# Side-chain recognition of a BON domain by a nanobody

The target is a BON domain-containing protein from an Armatimonadota bacterium, possibly one domain of a longer chain. All structures and binding effects described here come from modelling, and none has been tested by experiment.

Target sequence: MGSWEDACLEAAVRQSLERDPNMAGSHIQIEVEAGRVCLRGFVRSTRQRERAFSVARNFGGTEGVEGDLLLTP

Starting nanobody sequence: QVQLVESGGGLVQAGGSLRLSCAASGSISSIIGMGWYRQAPGKERELVAAITINGTIYYADSVKGRFTISRDNAKNTVYLQMNSLKPEDTAVYYCNFVNIDEGVDRHHLAYYWGKGTPVTVSS

This is the structural model for those sequences.
Amino acid sequence: MGSWEDACLEAAVRQSLERDPNMAGSHIQIEVEAGRVCLRGFVRSTRQRERAFSVARNFGGTEGVEGDLLLTP
Amino acid sequence: QVQLVESGGGLVQAGGSLRLSCAASGSISSIIGMGWYRQAPGKERELVAAITINGTIYYADSVKGRFTISRDNAKNTVYLQMNSLKPEDTAVYYCNFVNIDEGVDRHHLAYYWGKGTPVTVSS
């Protein structure tokens, strides 16, 4: 089983992206392991891509952010 | 400021049941997780059951099938139904809420703890 801390970080990143009006239209899958956040899916602009990684990177407890967000304007 | 109010603990015979409740006071936003920990004398505090806003549920192996966590989002309340209680379940049970504490530049997970409610299971 993954750690509870990882589940909380995943839920926190997800809620932050879902509440962000600048992220409208994006579809991002979030996985966390040992504090490492992986973002996959698609965004509508390079600004959304940068925003998504910045949000994840800026949570305390994040040990790194990786993944690939495809651009589909 | 979040304050957590626990209830439902007490003394019960082995095989019995208890239902713990924990309500958060005040206006709370950004709750992402709620749960229960316990600490028996001479042991470390351990996670017993927890649930995220996304519906992910955790149970410690020692309580699976006997304990059920649930929540009421309208009341910011988490419950722990404890059935088939055993003497080894004797502990102080603490509720825990996990919130996002939003800063200007960084966000943090903030962990709030109740004062604890003792549960004693007699043989």

Residues are numbered sequentially along each chain, without an antibody numbering scheme. The starting design, which is the first lead, lies along the target's N-terminal helix. Its framework L47 and CDR2 residues A50 and T52 gather around target W4. Binder I32, V98, I100 and L109 cover the stretch from target C8 to A12, while S30 hydrogen-bonds to target R19. CDR3 also reaches a neighbouring target loop, where binder H107 rests on F59 and pairs its backbone with those of N58 and G60.

1. G33Y+I51M reduces predicted binding sharply. In the current lead, G33 of CDR1 and I51 of CDR2 only graze target W4, and the variant has no reliable placement on the target. A tyrosine ring may not fit where glycine lies so near the tryptophan, though the methionine could also contribute.

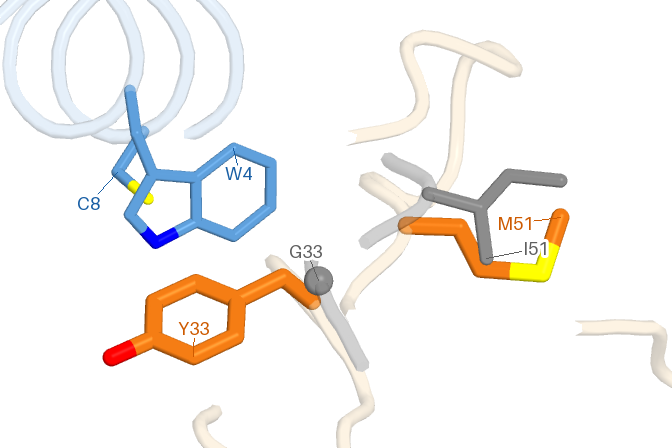
G33Y+I51M is shown near target W4 and C8, with old side chains in gray, new ones in orange and target residues in blue. Dashes in these pictures mark polar contacts in a single prediction; the text counts only contacts that most of the models share.

2. With I100S+H108L, both in CDR3, predicted binding is essentially unchanged. Serine gives up the isoleucine's packing on target A12 and F59, and L108 loses a faint touch on target G60. Binder L109 takes over from H107 against F59, which may compensate. The starting design is kept.

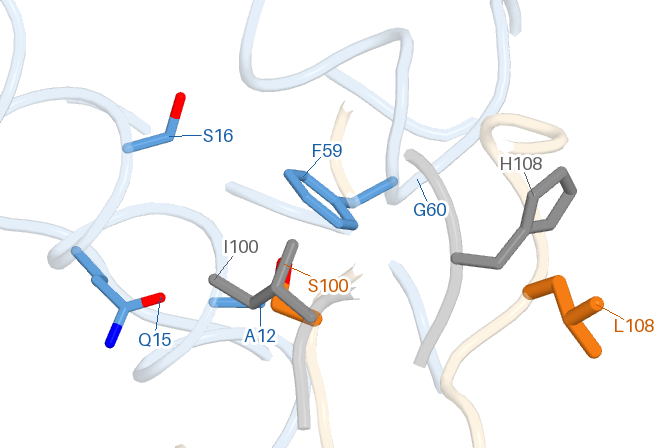
I100S+H108L is shown with target A12, Q15, S16, F59 and G60.

3. T52S+N96Y is a poorer predicted binder. Serine lacks the methyl group of T52, which packs on target W4 and A7, while tyrosine adds bulk at a CDR3 position that only skims W4. Either could disturb the fit around the tryptophan, but the modelled pose is too uncertain to tell.

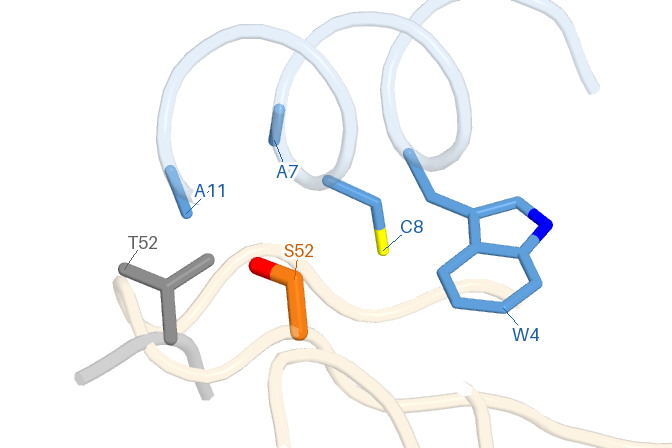
T52S is shown with target W4, A7, C8 and A11.

4. I100V+L109F leaves computed binding about level. The shorter valine keeps target F59 but lets go of A12, and the phenylalanine lies on target L9 and A12 where leucine met C8. The hydrophobic cover seems merely redistributed, and neither edit is retained.

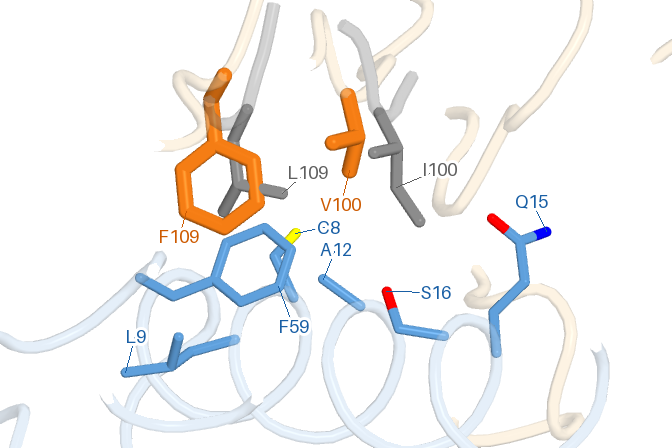
I100V+L109F is shown with target C8, L9, A12 and F59.

5. The modelled interaction gets weaker with T52I+Y58I+V98I. I52 adds target C8 to its partners, I58 and I98 both reach target W4, and binder Y37 gains a hydrogen bond to W4. Only the packing of binder L109 on C8 is lost. These contacts do not explain the decline, although crowding around the tryptophan is possible.

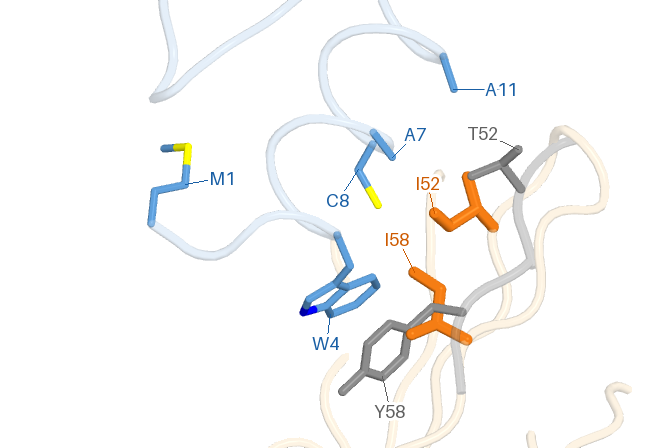
T52I+Y58I is shown with target W4, A7, C8 and A11.

6. S30A+R106L makes little difference to predicted binding. Alanine in CDR1 cannot keep the serine's hydrogen bond to target R19. In CDR3, leucine settles on target N58 and F59, which arginine only brushed. The loss and gain may cancel, or both may be minor, and the lead stays as it is.

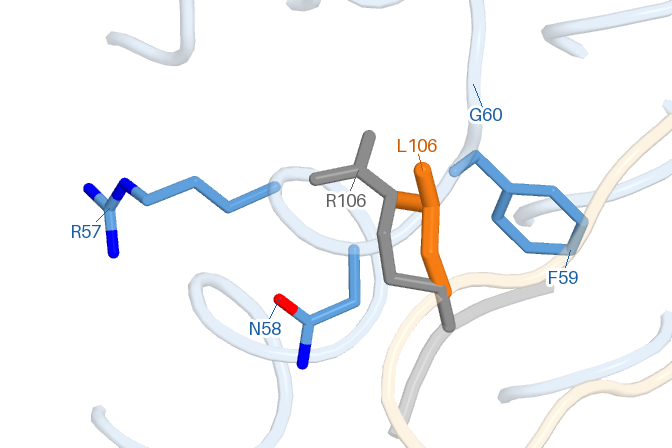
R106L is shown beside target R57, N58, F59 and G60.

7. Predicted binding is improved by T52G+N54Y, which becomes the current lead. Glycine gives up the packing on target W4 and A7. Where N54 hardly met the helix, however, tyrosine lies across target A11, R14 and E18 and hydrogen-bonds to E18 and the backbone of Q15. The backbone of binder I31 also bonds to Q15. The tyrosine is the likelier source of the gain, since a ring with a hydroxyl suits a surface of long, polar side chains.

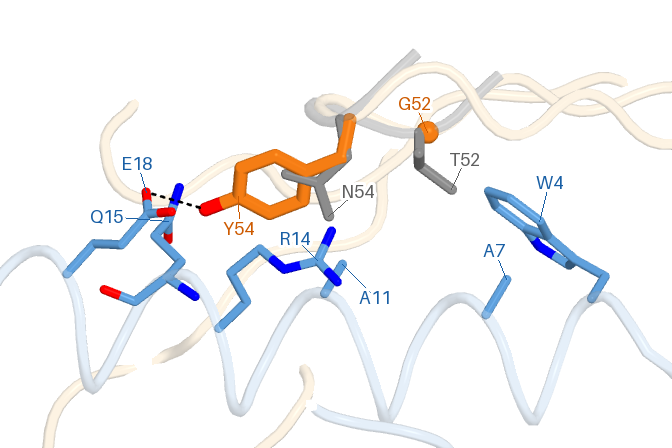
T52G+N54Y is shown with target W4, A11, R14, Q15 and E18.

8. Computed binding goes down steeply with I100E+L109F. Glutamate stays against target F59 but leaves A12, and the bond from binder I31 to target Q15 disappears. F109 packs on target C8 and L9, where leucine now only grazed A12 and F59. Because the earlier lead tolerated F109 in variant 4, suspicion falls on an unpaired charge beside the target's aromatic ring.

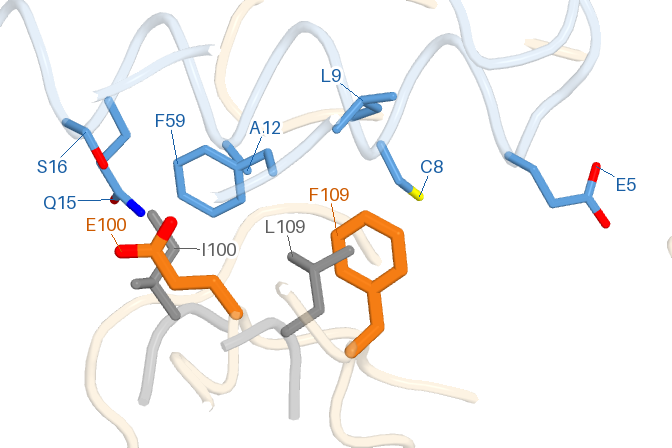
I100E+L109F is shown with target C8, L9, A12, Q15 and F59.

9. I32V+Y58N+I100E is a much poorer predicted binder. Valine keeps target A11 and A12 but loses C8. Asparagine trades the packing of Y58 on target W4 for a hydrogen bond to S3, and the backbone of binder S29 gains a bond to target R19. E100 again packs only on F59, and the I31 bond to target Q15 is again lost. The repetition points to the glutamate, without isolating it.

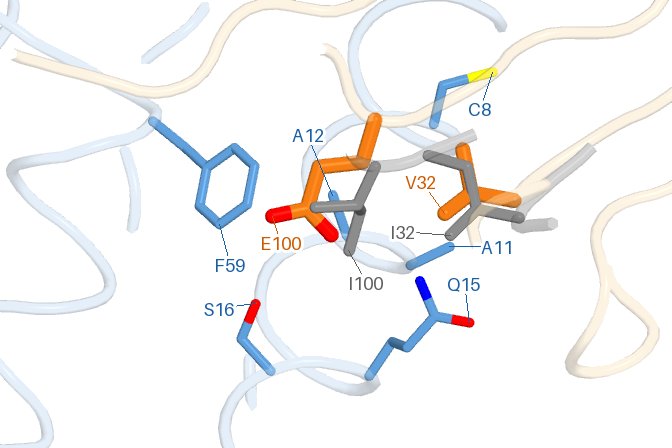
I32V+I100E is shown with target C8, A11, A12, Q15 and F59.

10. With I32V+I100N, the modelled interaction gets stronger, and both edits are carried forward. V32 again drops target C8. Asparagine retains the isoleucine's packing on target A12 and F59 and adds hydrogen bonds to Q15, S16 and the backbone of A12. Binder S29 bonds to target R19, E102 bonds to S16 and L109 packs on L9, while Y58 leaves W4. A neutral amide, which both donates and accepts hydrogen bonds, appears to suit this partly polar site in a way that glutamate does not.

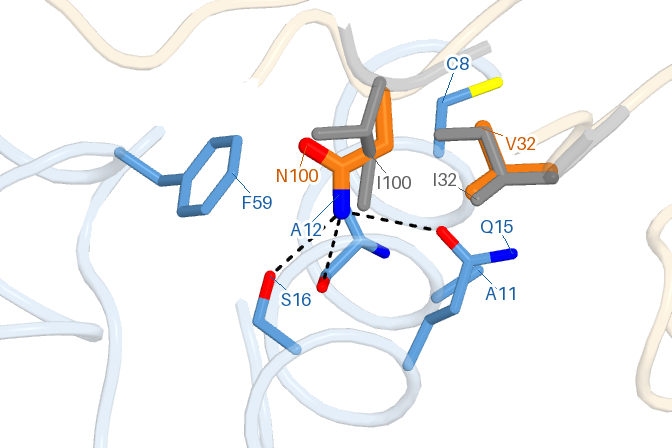
I32V+I100N is shown with target C8, A11, A12, Q15, S16 and F59.

11. G33S+A50V+I53L lowers predicted binding. The nanobody adopts a different pose: positions 33 and 50 leave target W4 for L70, and position 53 exchanges a light touch on target Q15 for a backbone hydrogen bond to D68. Enlarging two small residues beside W4 may deny the tryptophan its space, although the edits cannot be judged separately.

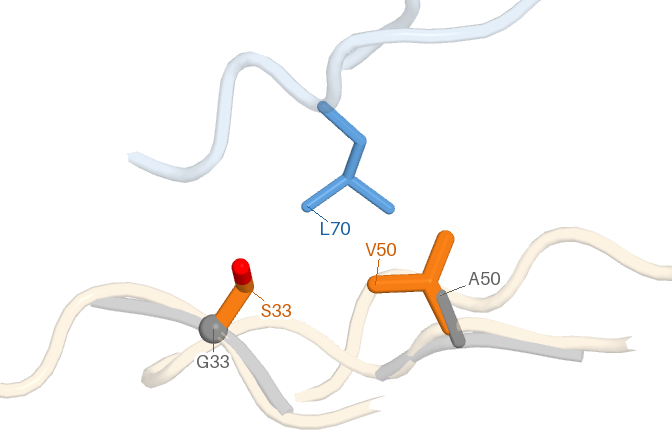
G33S+A50V is shown near target L70, with the previous binder laid onto the new pose.

12. Predicted binding falls heavily with S30K+V32G+G33R, and no dependable pose emerges. These CDR1 edits replace the serine bonded to target R19 with a like-charged lysine, remove the valine covering target A11 and A12, and put a long, charged side chain near target W4. Any of them could be responsible.

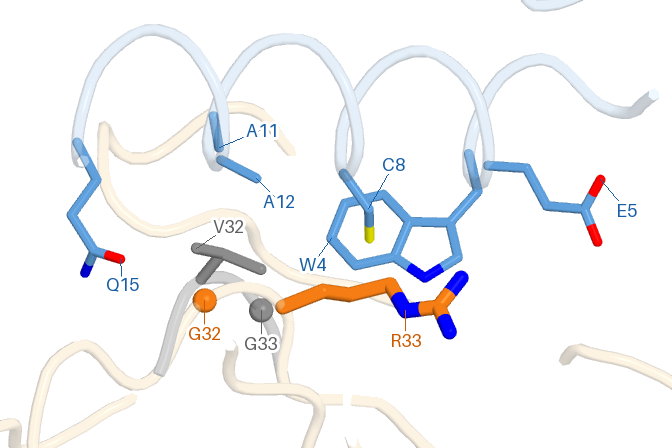
V32G+G33R is shown with target W4, C8, A11 and A12, the variant being laid onto the earlier design's pose.

13. G52T+R106T+Y111D is a better predicted binder and takes over as the current lead. The restored threonine packs on target W4, A7 and A11, where glycine offered almost nothing. Neither T106 nor D111 holds a lasting contact, and their predecessors had little or none. Binder V32 gains target Q15 and H107 regains its backbone bonds to target N58 and G60, while L109 leaves L9. Threonine's compact fit is the most direct explanation, but the CDR3 edits may help by reshaping their loop.

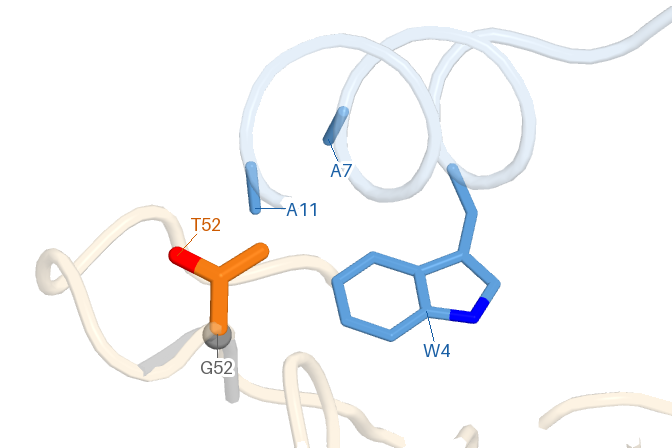
G52T is shown with target W4, A7 and A11.

14. S29D+S30G+T52Y weakens the modelled interaction greatly, leaving the pose unresolved. In the current lead, binder S29 and S30 both bond to target R19, and T52 nestles against target W4, A7 and A11. Tyrosine is probably too large for that niche, though losing the S30 hydroxyl and loosening CDR1 with glycine may also matter.

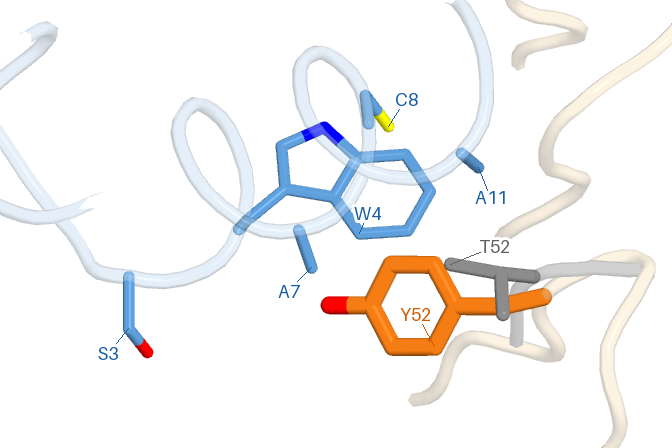
T52Y is shown with target S3, W4, A7, C8 and A11.

15. Computed binding holds roughly steady with Y58K+E102I. Lysine packs on target W4, as the tyrosine does in the current lead, and adds a hydrogen bond to the backbone of target G2. Isoleucine forfeits the glutamate's bond to target S16. One peripheral bond may simply replace another, and the edits are not kept.

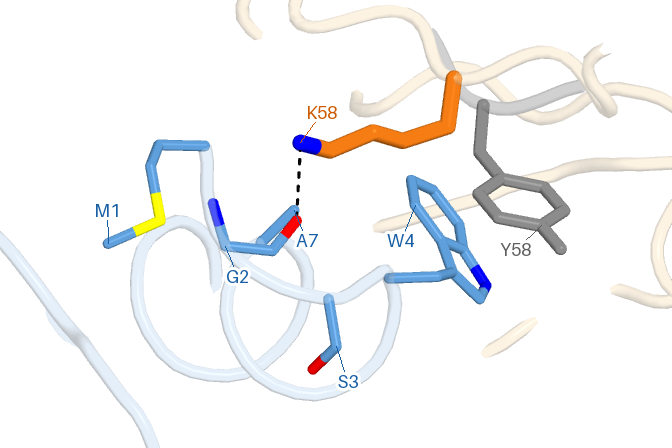
Y58K is shown with target G2, S3 and W4.

16. Predicted binding is reduced by S29D+Y54G. Aspartate preserves the bond to target R19, which is made through the binder's backbone. Glycine loses all of the tyrosine's packing and hydrogen bonding across target A11, R14, Q15 and E18. Together with variant 7, this suggests that Y54 is an important anchor.

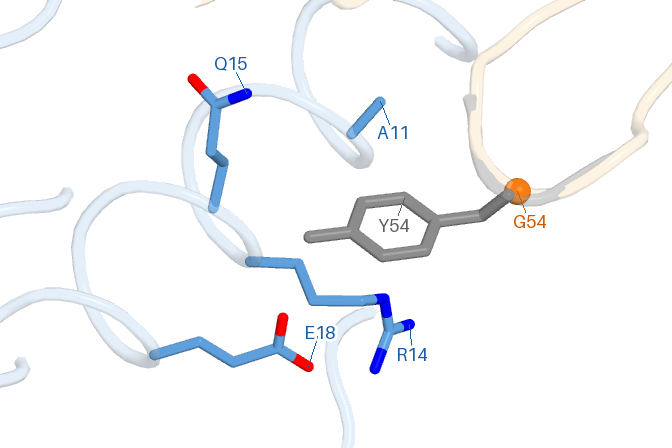
Y54G is shown with target A11, R14, Q15 and E18.

17. T106L+H108V brings no appreciable change in predicted binding. Leucine brushes target N58 and G60 where threonine had no stable partner, and valine loses the histidine's glancing contact with target F59. Both CDR3 side chains seem to lie at the margin of the interface, and the current lead stands.

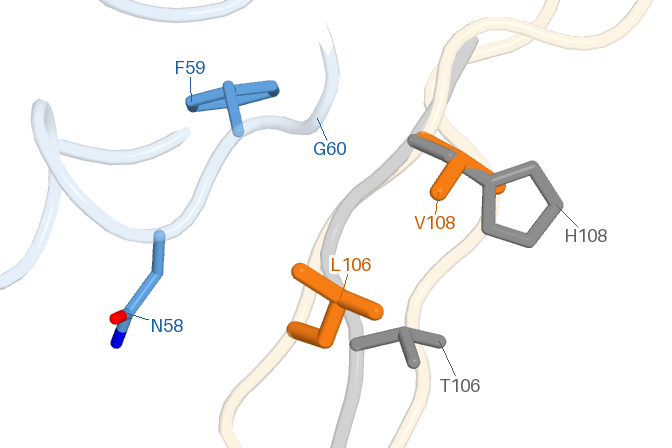
T106L+H108V is shown with target N58, F59 and G60.

The best design overall is variant 13, which differs from the start by I32V+N54Y+I100N+R106T+Y111D. It is a far better predicted binder than the starting design, and its interface is modelled with confidence.

Final nanobody sequence: QVQLVESGGGLVQAGGSLRLSCAASGSISSIVGMGWYRQAPGKERELVAAITIYGTIYYADSVKGRFTISRDNAKNTVYLQMNSLKPEDTAVYYCNFVNNDEGVDTHHLADYWGKGTPVTVSS

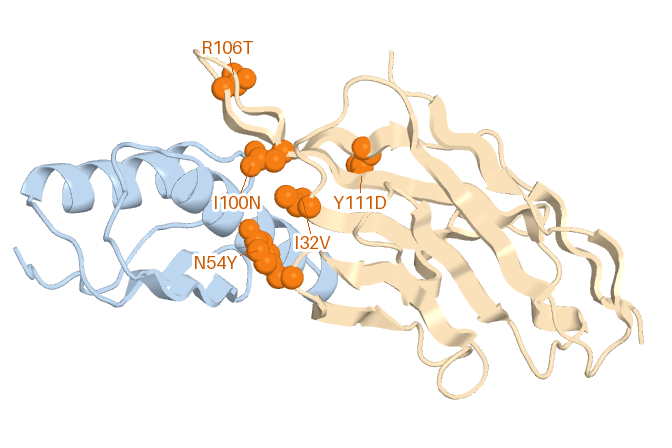
The whole final complex is shown with the target in pale blue, the binder in pale orange and the side chains that differ from the start as orange spheres.

The predictions favor a binder that covers the nonpolar face of the target's first helix with modest side chains and hydrogen-bonds to its polar end. Binder L47, A50 and T52 enclose target W4, alongside a long side chain such as tyrosine or lysine at 58. Binder V98 and L109 cover target C8, and V32 covers A11 and A12. The most promising additions are tyrosine at 54, spanning target A11 to E18, and neutral asparagine at 100, which combines packing on target A12 and F59 with bonds to Q15 and S16. Backbone bonds from CDR1 to target Q15 and R19, and from H107 to target N58 and G60, complete the site, while binder positions 106 and 108 appear permissive.

The predictions disfavor glutamate at binder position 100, the loss of Y54, and added bulk near target W4, particularly in place of binder G33, A50 or T52. Each of these was tried only together with other edits, so these cautions are inferences from recurring patterns and contacts.